A nanobody against a ParB/Sulfiredoxin domain-containing protein

The surface this nanobody covers is made largely of loops, with edges of helix and strand, and is rich in isoleucine. It belongs to a ParB/Sulfiredoxin domain-containing protein from Enterobacterales, and the sequence shown may be one domain of it.

Target sequence: MTINTYHIELKPIQFLCSSEETDQRHVDYLSKKIIGEGIWTTPIPCEINSGIIMDGNHRYQVAKRLNLTFLPCILLNYQDERVKVHHQNSDQPYNIQTIFDVILHQNKLLPYKATCHYFSPSLPIIGIDLSMLR

Starting nanobody: EVQLVESGGGLVQPGGSLTLSCAASGFTVSDYFMAWYRQAPGKKRELVAGISWSGSTNYMDSVKGRFTISRDNAKNSVYLQMNSLRAEDTAVYYCAALPTLHGGGIKSKQYWGQGTLVTVSS

Numbering runs sequentially along each chain and follows no antibody scheme. Every structure and every change in binding described here comes from computation rather than measurement.

At the start, the binder's CDR3 lies along target residues I125 to I128, while its F33, L47 and N58 gather around target I39. Each round mutates the best design so far.

Round 1 makes T100R in CDR3, replacing a threonine that hydrogen-bonds to the backbone of target G127. The variant is predicted to bind worse and cannot be placed reliably on the target. Arginine is probably too long to keep this close-range bond.

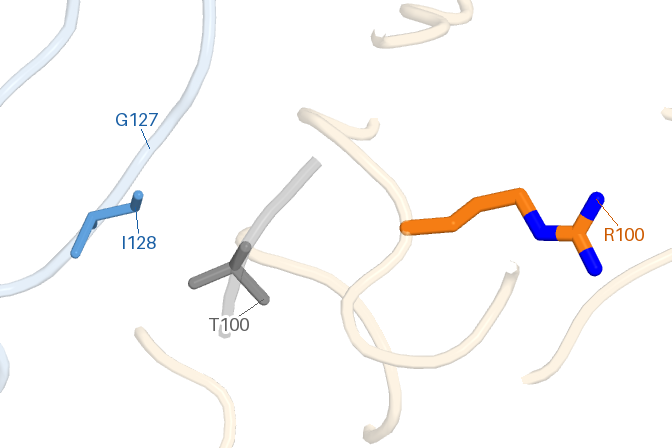
T100R, overlaid on the earlier pose, with the old side chain gray, the new one orange and target G127 and I128 blue. Here and below, any dashes link polar atoms that lie close in one sampled model; the description keeps to bonds found in a majority of the models.

Round 2 tries T100N, putting an amide in place of the same partner of target G127. Computed binding goes down, and no dependable pose emerges. Asparagine can form hydrogen bonds, but perhaps not with threonine's geometry.

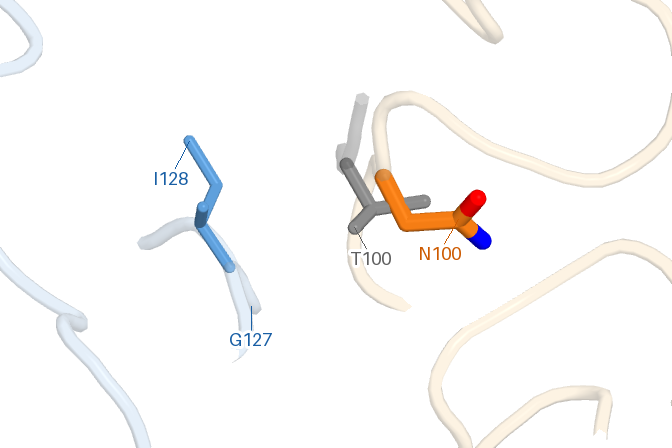
T100N beside target G127 and I128.

In round 3, L101M alters a CDR3 leucine nestled against target L10, I128 and M132. The mutation is predicted to be damaging. The new contacts are uncertain, but branched leucine may fill this hydrophobic patch better than flexible methionine.

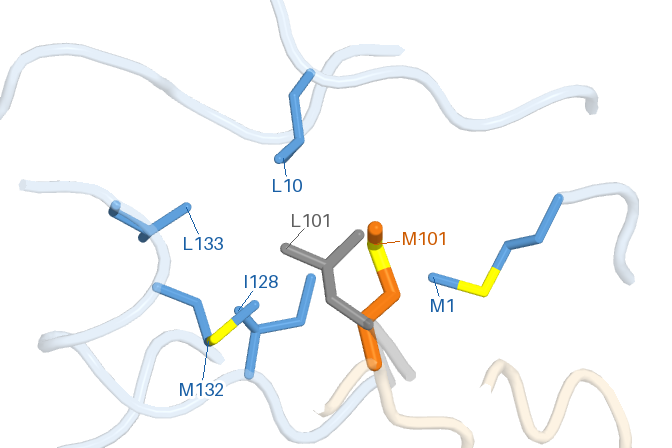
L101M with target L10, I128 and M132.

Round 4 introduces L98F, where the CDR3 leucine rests on target I125, I126 and G127. This design is predicted to bind worse, with its placement unresolved. A rigid ring may be too bulky so close to the target loop.

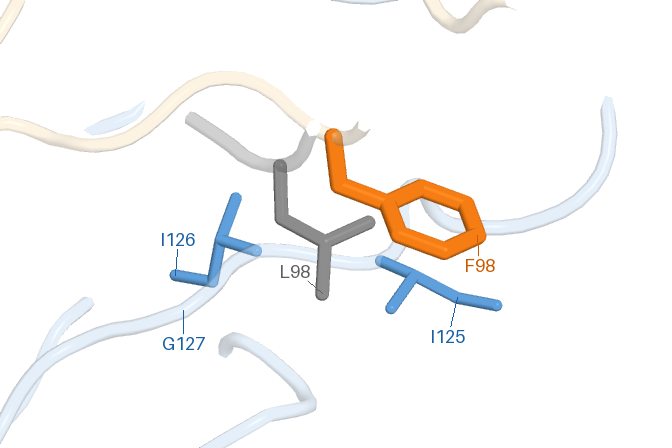
L98F beside target I125, I126 and G127.

Round 5 reverses a charge with K109D, at a CDR3 position that has no lasting contact with the target. Computed binding goes up, and the mutation is carried forward. The aspartate makes no lasting contact either, but the binder shifts, and its CDR2 residues S52, W53 and S54 now hydrogen-bond to target D129. Binder L47 leaves target E37 and I39, and binder N58 loses its bond to the E37 backbone. The effect seems indirect, perhaps acting through loop shape or overall charge.

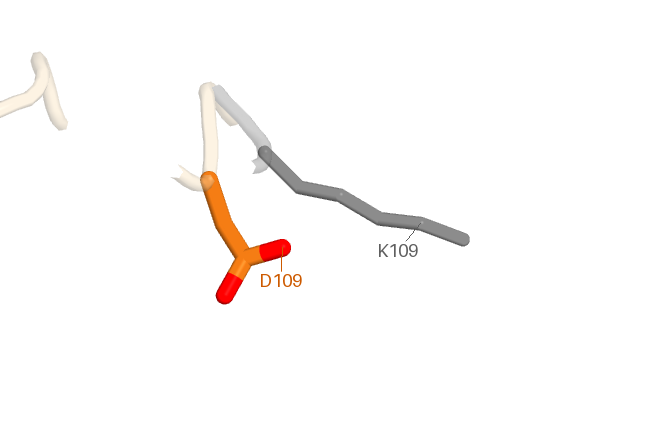
K109D, with the old binder overlaid on the new pose and no target residue near enough to draw.

Round 6 combines T100V, at the threonine bonded to target G127, with H102V, at a CDR3 histidine that grazes target M132. The pair is predicted to be severely damaging and yields no reliable pose. Valine has threonine's shape without its hydroxyl, so a lost hydrogen bond is plausible, though this round cannot separate the mutations.

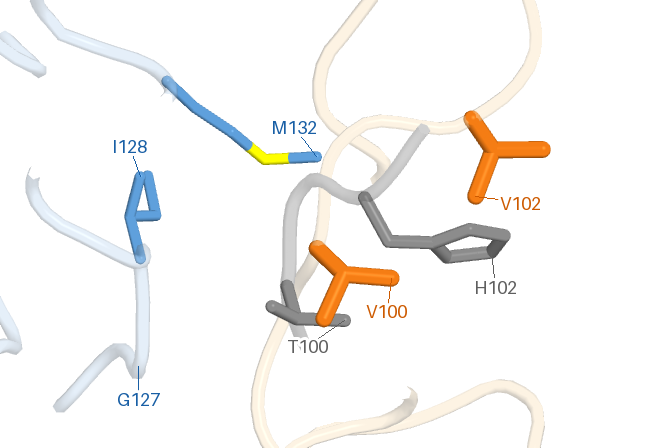
T100V and H102V with target G127, I128 and M132.

Round 7 places an aromatic ring at the contact with target G127, through T100Y. Computed binding falls steeply, leaving the complex poorly defined. Tyrosine has a hydroxyl, but presumably holds it too far out to stand in for threonine's.

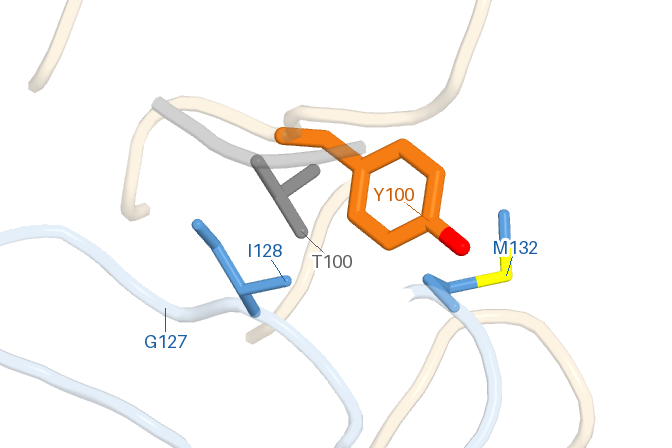
T100Y with target G127, I128 and M132.

Round 8 pairs Y59N in CDR2 with H102V. The old residues only brush target E37 and M132, respectively. The variant is predicted to bind better, and both mutations are kept. N59 lightly touches target K33 and E37, and V102 remains at the fringe of M132. Elsewhere, binder D61 gains a hydrogen bond to target Y29, while binder L98 and I106 settle against target I125 and I126, respectively. Smaller side chains may let their neighbours seat more closely, but neither mutation can be credited alone. The result also points to T100V as the likelier problem in round 6.

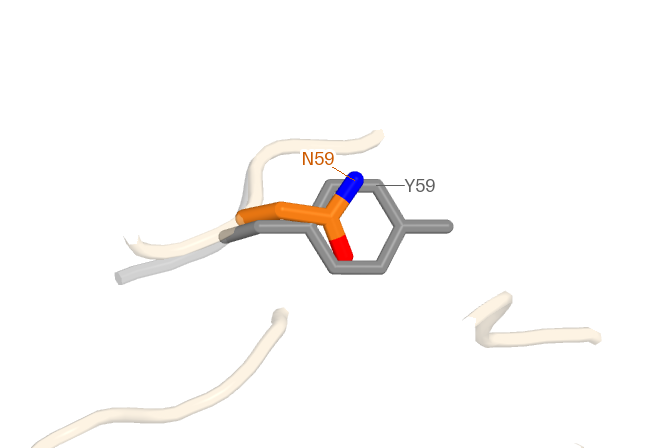
Y59N, with no target residue near enough to draw.

Round 9 joins S56W, at a CDR2 serine lying against target I39, with T100V, at the bond to target G127. The design is predicted to bind far worse, and its contacts cannot be assigned. The missing threonine hydroxyl is again suspect, although tryptophan may contribute.

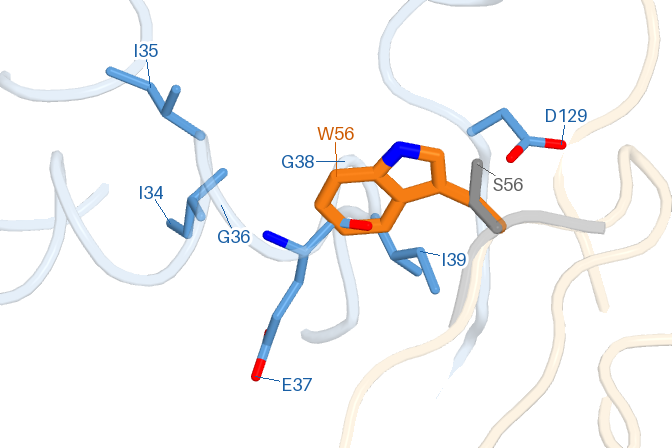
S56W, overlaid on the earlier pose, with target I34 to I39 and D129.

In round 10, S54H replaces a CDR2 serine hydrogen-bonded to target D129. Computed binding goes down. The histidine only skims target D129 and S131, and as the pose shifts, binder S52 and W53 lose their bonds to D129 and S56 leaves I39. A new contact between binder L98 and target I126 apparently cannot compensate. The bonds around the aspartate seem to depend on one another.

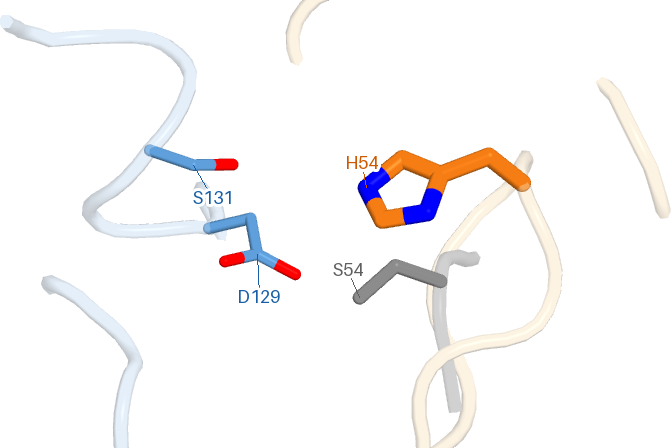
S54H beside target D129 and S131.

Round 11 makes N58Y, where the CDR2 asparagine leans on target E37 and I39. It is predicted to be strongly damaging. The tyrosine keeps those contacts, reaches target G38 and hydrogen-bonds to D129, and binder P99 meets target I8. However, binder D61 and I106 lose their contacts with target Y29 and I126. These exchanges do not readily explain so large a drop.

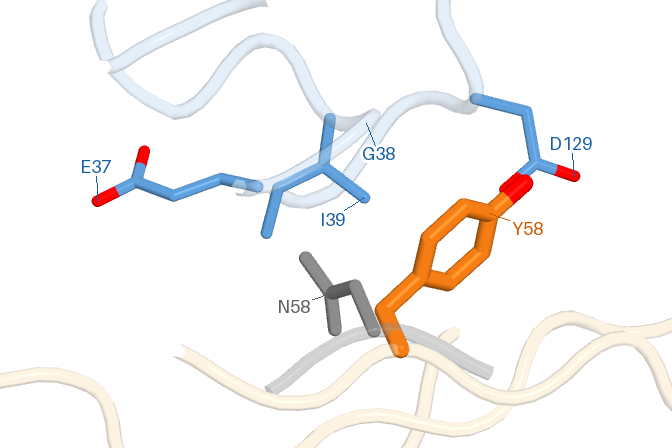
N58Y, with the old binder overlaid on the new pose, near target E37, G38, I39 and D129.

Round 12 tests S52N, at a serine that touches target I39 and hydrogen-bonds to D129. The variant is predicted to bind worse. Asparagine keeps the bond, but the binder moves: W53 and S54 lose their bonds to D129, and positions 52 and 56 leave I39. Binder N58 regains the target's E37 backbone, and L98 meets target I126. The longer side chain probably holds the rest of the loop away from the aspartate.

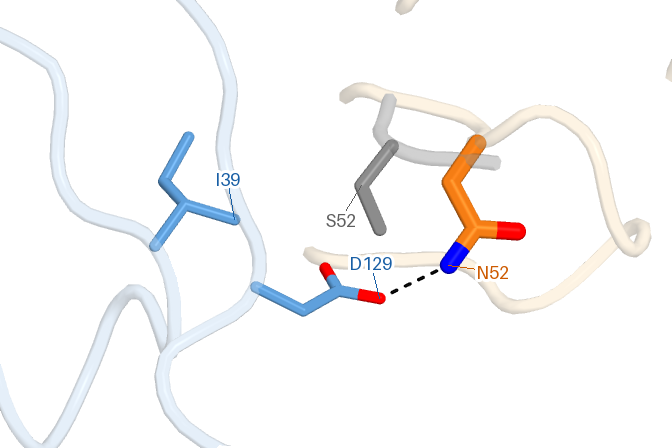
S52N beside target I39 and D129.

In round 13, F33Y adds a hydroxyl to the CDR1 ring that sits on target I39 and G127. Computed binding declines. The ring keeps both contacts, but in a shifted pose binder W53 and S54 lose their bonds to target D129, and S56 leaves I39. Binder V2 now meets target M1, and L47 returns to E37 and I39. Making room for the hydroxyl may displace CDR2.

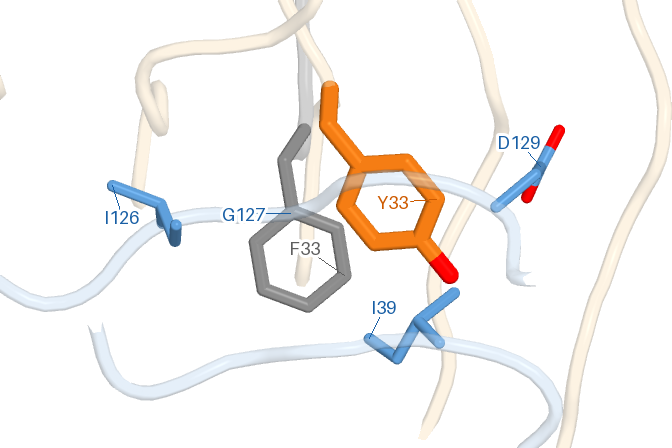
F33Y with target I39, I126, G127 and D129.

Round 14 applies S52Y to the serine between target I39 and D129. The design is predicted to bind far worse, and no trustworthy pose results. As with asparagine, the likely difficulty is lack of room.

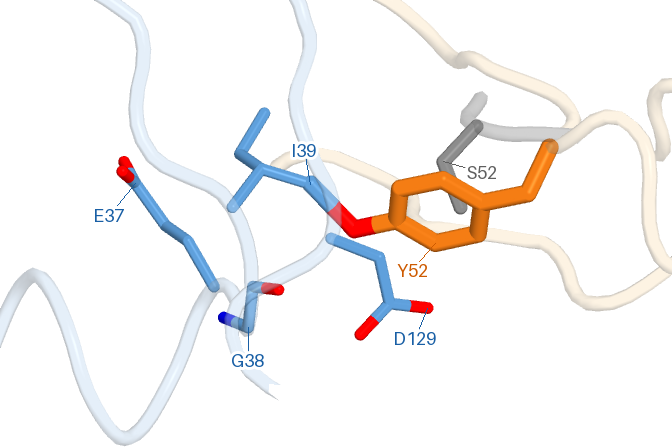
S52Y with target E37, G38, I39 and D129.

Round 15 applies S56Y to the serine resting on target I39. The mutation is predicted to be advantageous and joins the best design so far. Tyrosine lies against both I39 and D129, with no contacts changing elsewhere. This position appears to have space for a ring to cover more surface without disturbing the nearby hydrogen bonds.

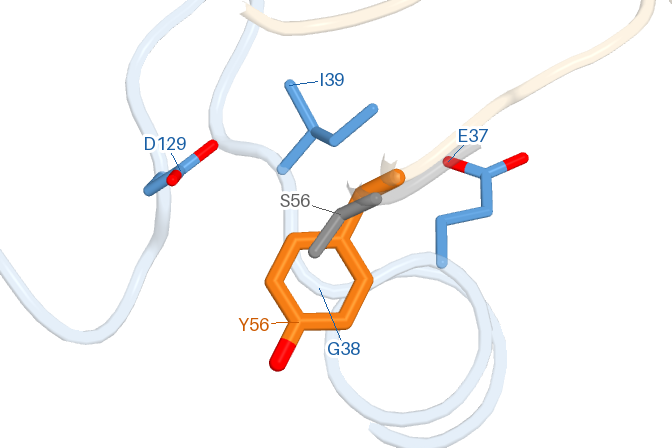
S56Y with target E37, G38, I39 and D129.

Round 16 introduces V102E, where the valine has glancing contact with target M132. Computed binding drops sharply, and the binder's position becomes uncertain. A carboxylate may be unwelcome beside the hydrophobic methionine, or be repelled by target D129.

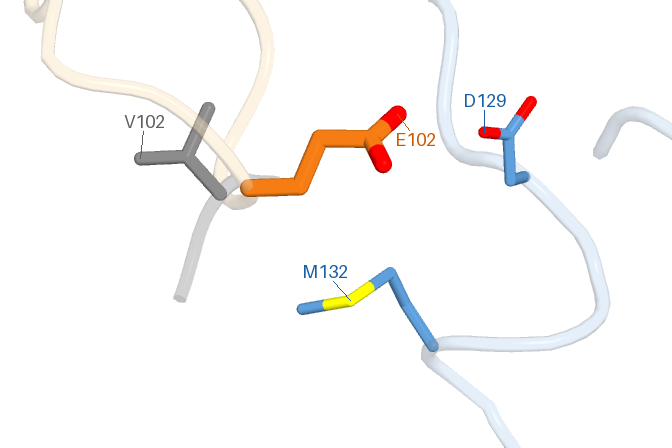
V102E beside target D129 and M132.

Round 17 combines S52Y and Y56R, at positions that both contact target I39 and D129. Together they are predicted to be highly damaging, with no clear pose. Arginine could in principle pair with the aspartate, but it does not rescue S52Y, and its own effect is unknown.

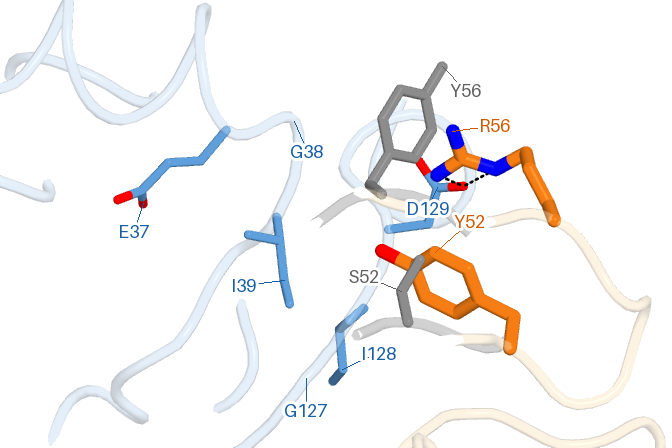
S52Y and Y56R with target E37 to I39 and G127 to D129.

Round 18 makes S52Y alone, changing the serine that meets target I39 and D129 while binder Y56 stays in place. The variant is predicted to bind far worse and again cannot be positioned reliably. Crowding at position 52 could therefore suffice to explain round 17.

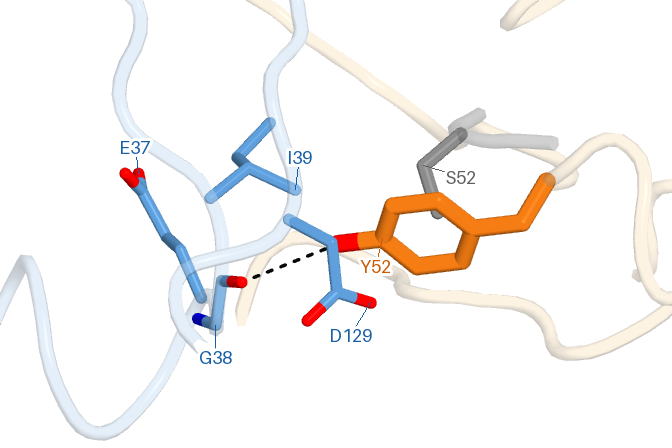
S52Y near target E37, G38, I39 and D129.

The best design overall comes from round 15 and carries S56Y, Y59N, H102V and K109D. It is predicted to bind far better than the start, and its interface is modelled with confidence.

Final nanobody: EVQLVESGGGLVQPGGSLTLSCAASGFTVSDYFMAWYRQAPGKKRELVAGISWSGYTNNMDSVKGRFTISRDNAKNSVYLQMNSLRAEDTAVYYCAALPTLVGGGIKSDQYWGQGTLVTVSS

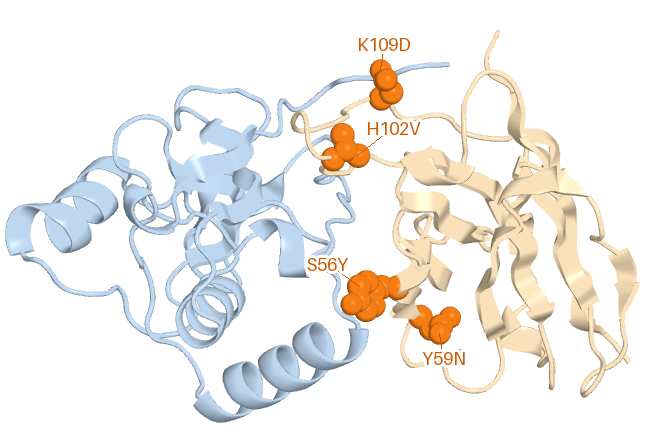
The whole final complex, with the target pale blue, the binder pale orange and the side chains that differ from the start as orange spheres.

The predictions favor a binder whose CDR3 closely follows the target loop from I125 to I128. The backbone of binder P99 and the small polar T100 hydrogen-bond to the backbone of target G127. Branched aliphatic side chains surround them: L98 on target I125, L101 on target L10, I128 and M132, and I106 on target I8, E9 and I126.

In CDR2, the predictions favor serines at 52 and 54, which join W53 in hydrogen-bonding to target D129. Binder F33, Y56 and N58 cover target I39, while framework D61 hydrogen-bonds to target Y29 and forms a salt bridge with K33. At the binder's margins, aspartate is preferred to lysine at 109, and N59 and V102 are favored as a pair.

The changes to avoid are replacing T100, enlarging binder residues 33, 52, 54, 58 or 98, and placing methionine at 101 or glutamate at 102. Added bulk improves computed binding only at position 56, where tyrosine extends the interface and leaves the existing contacts intact.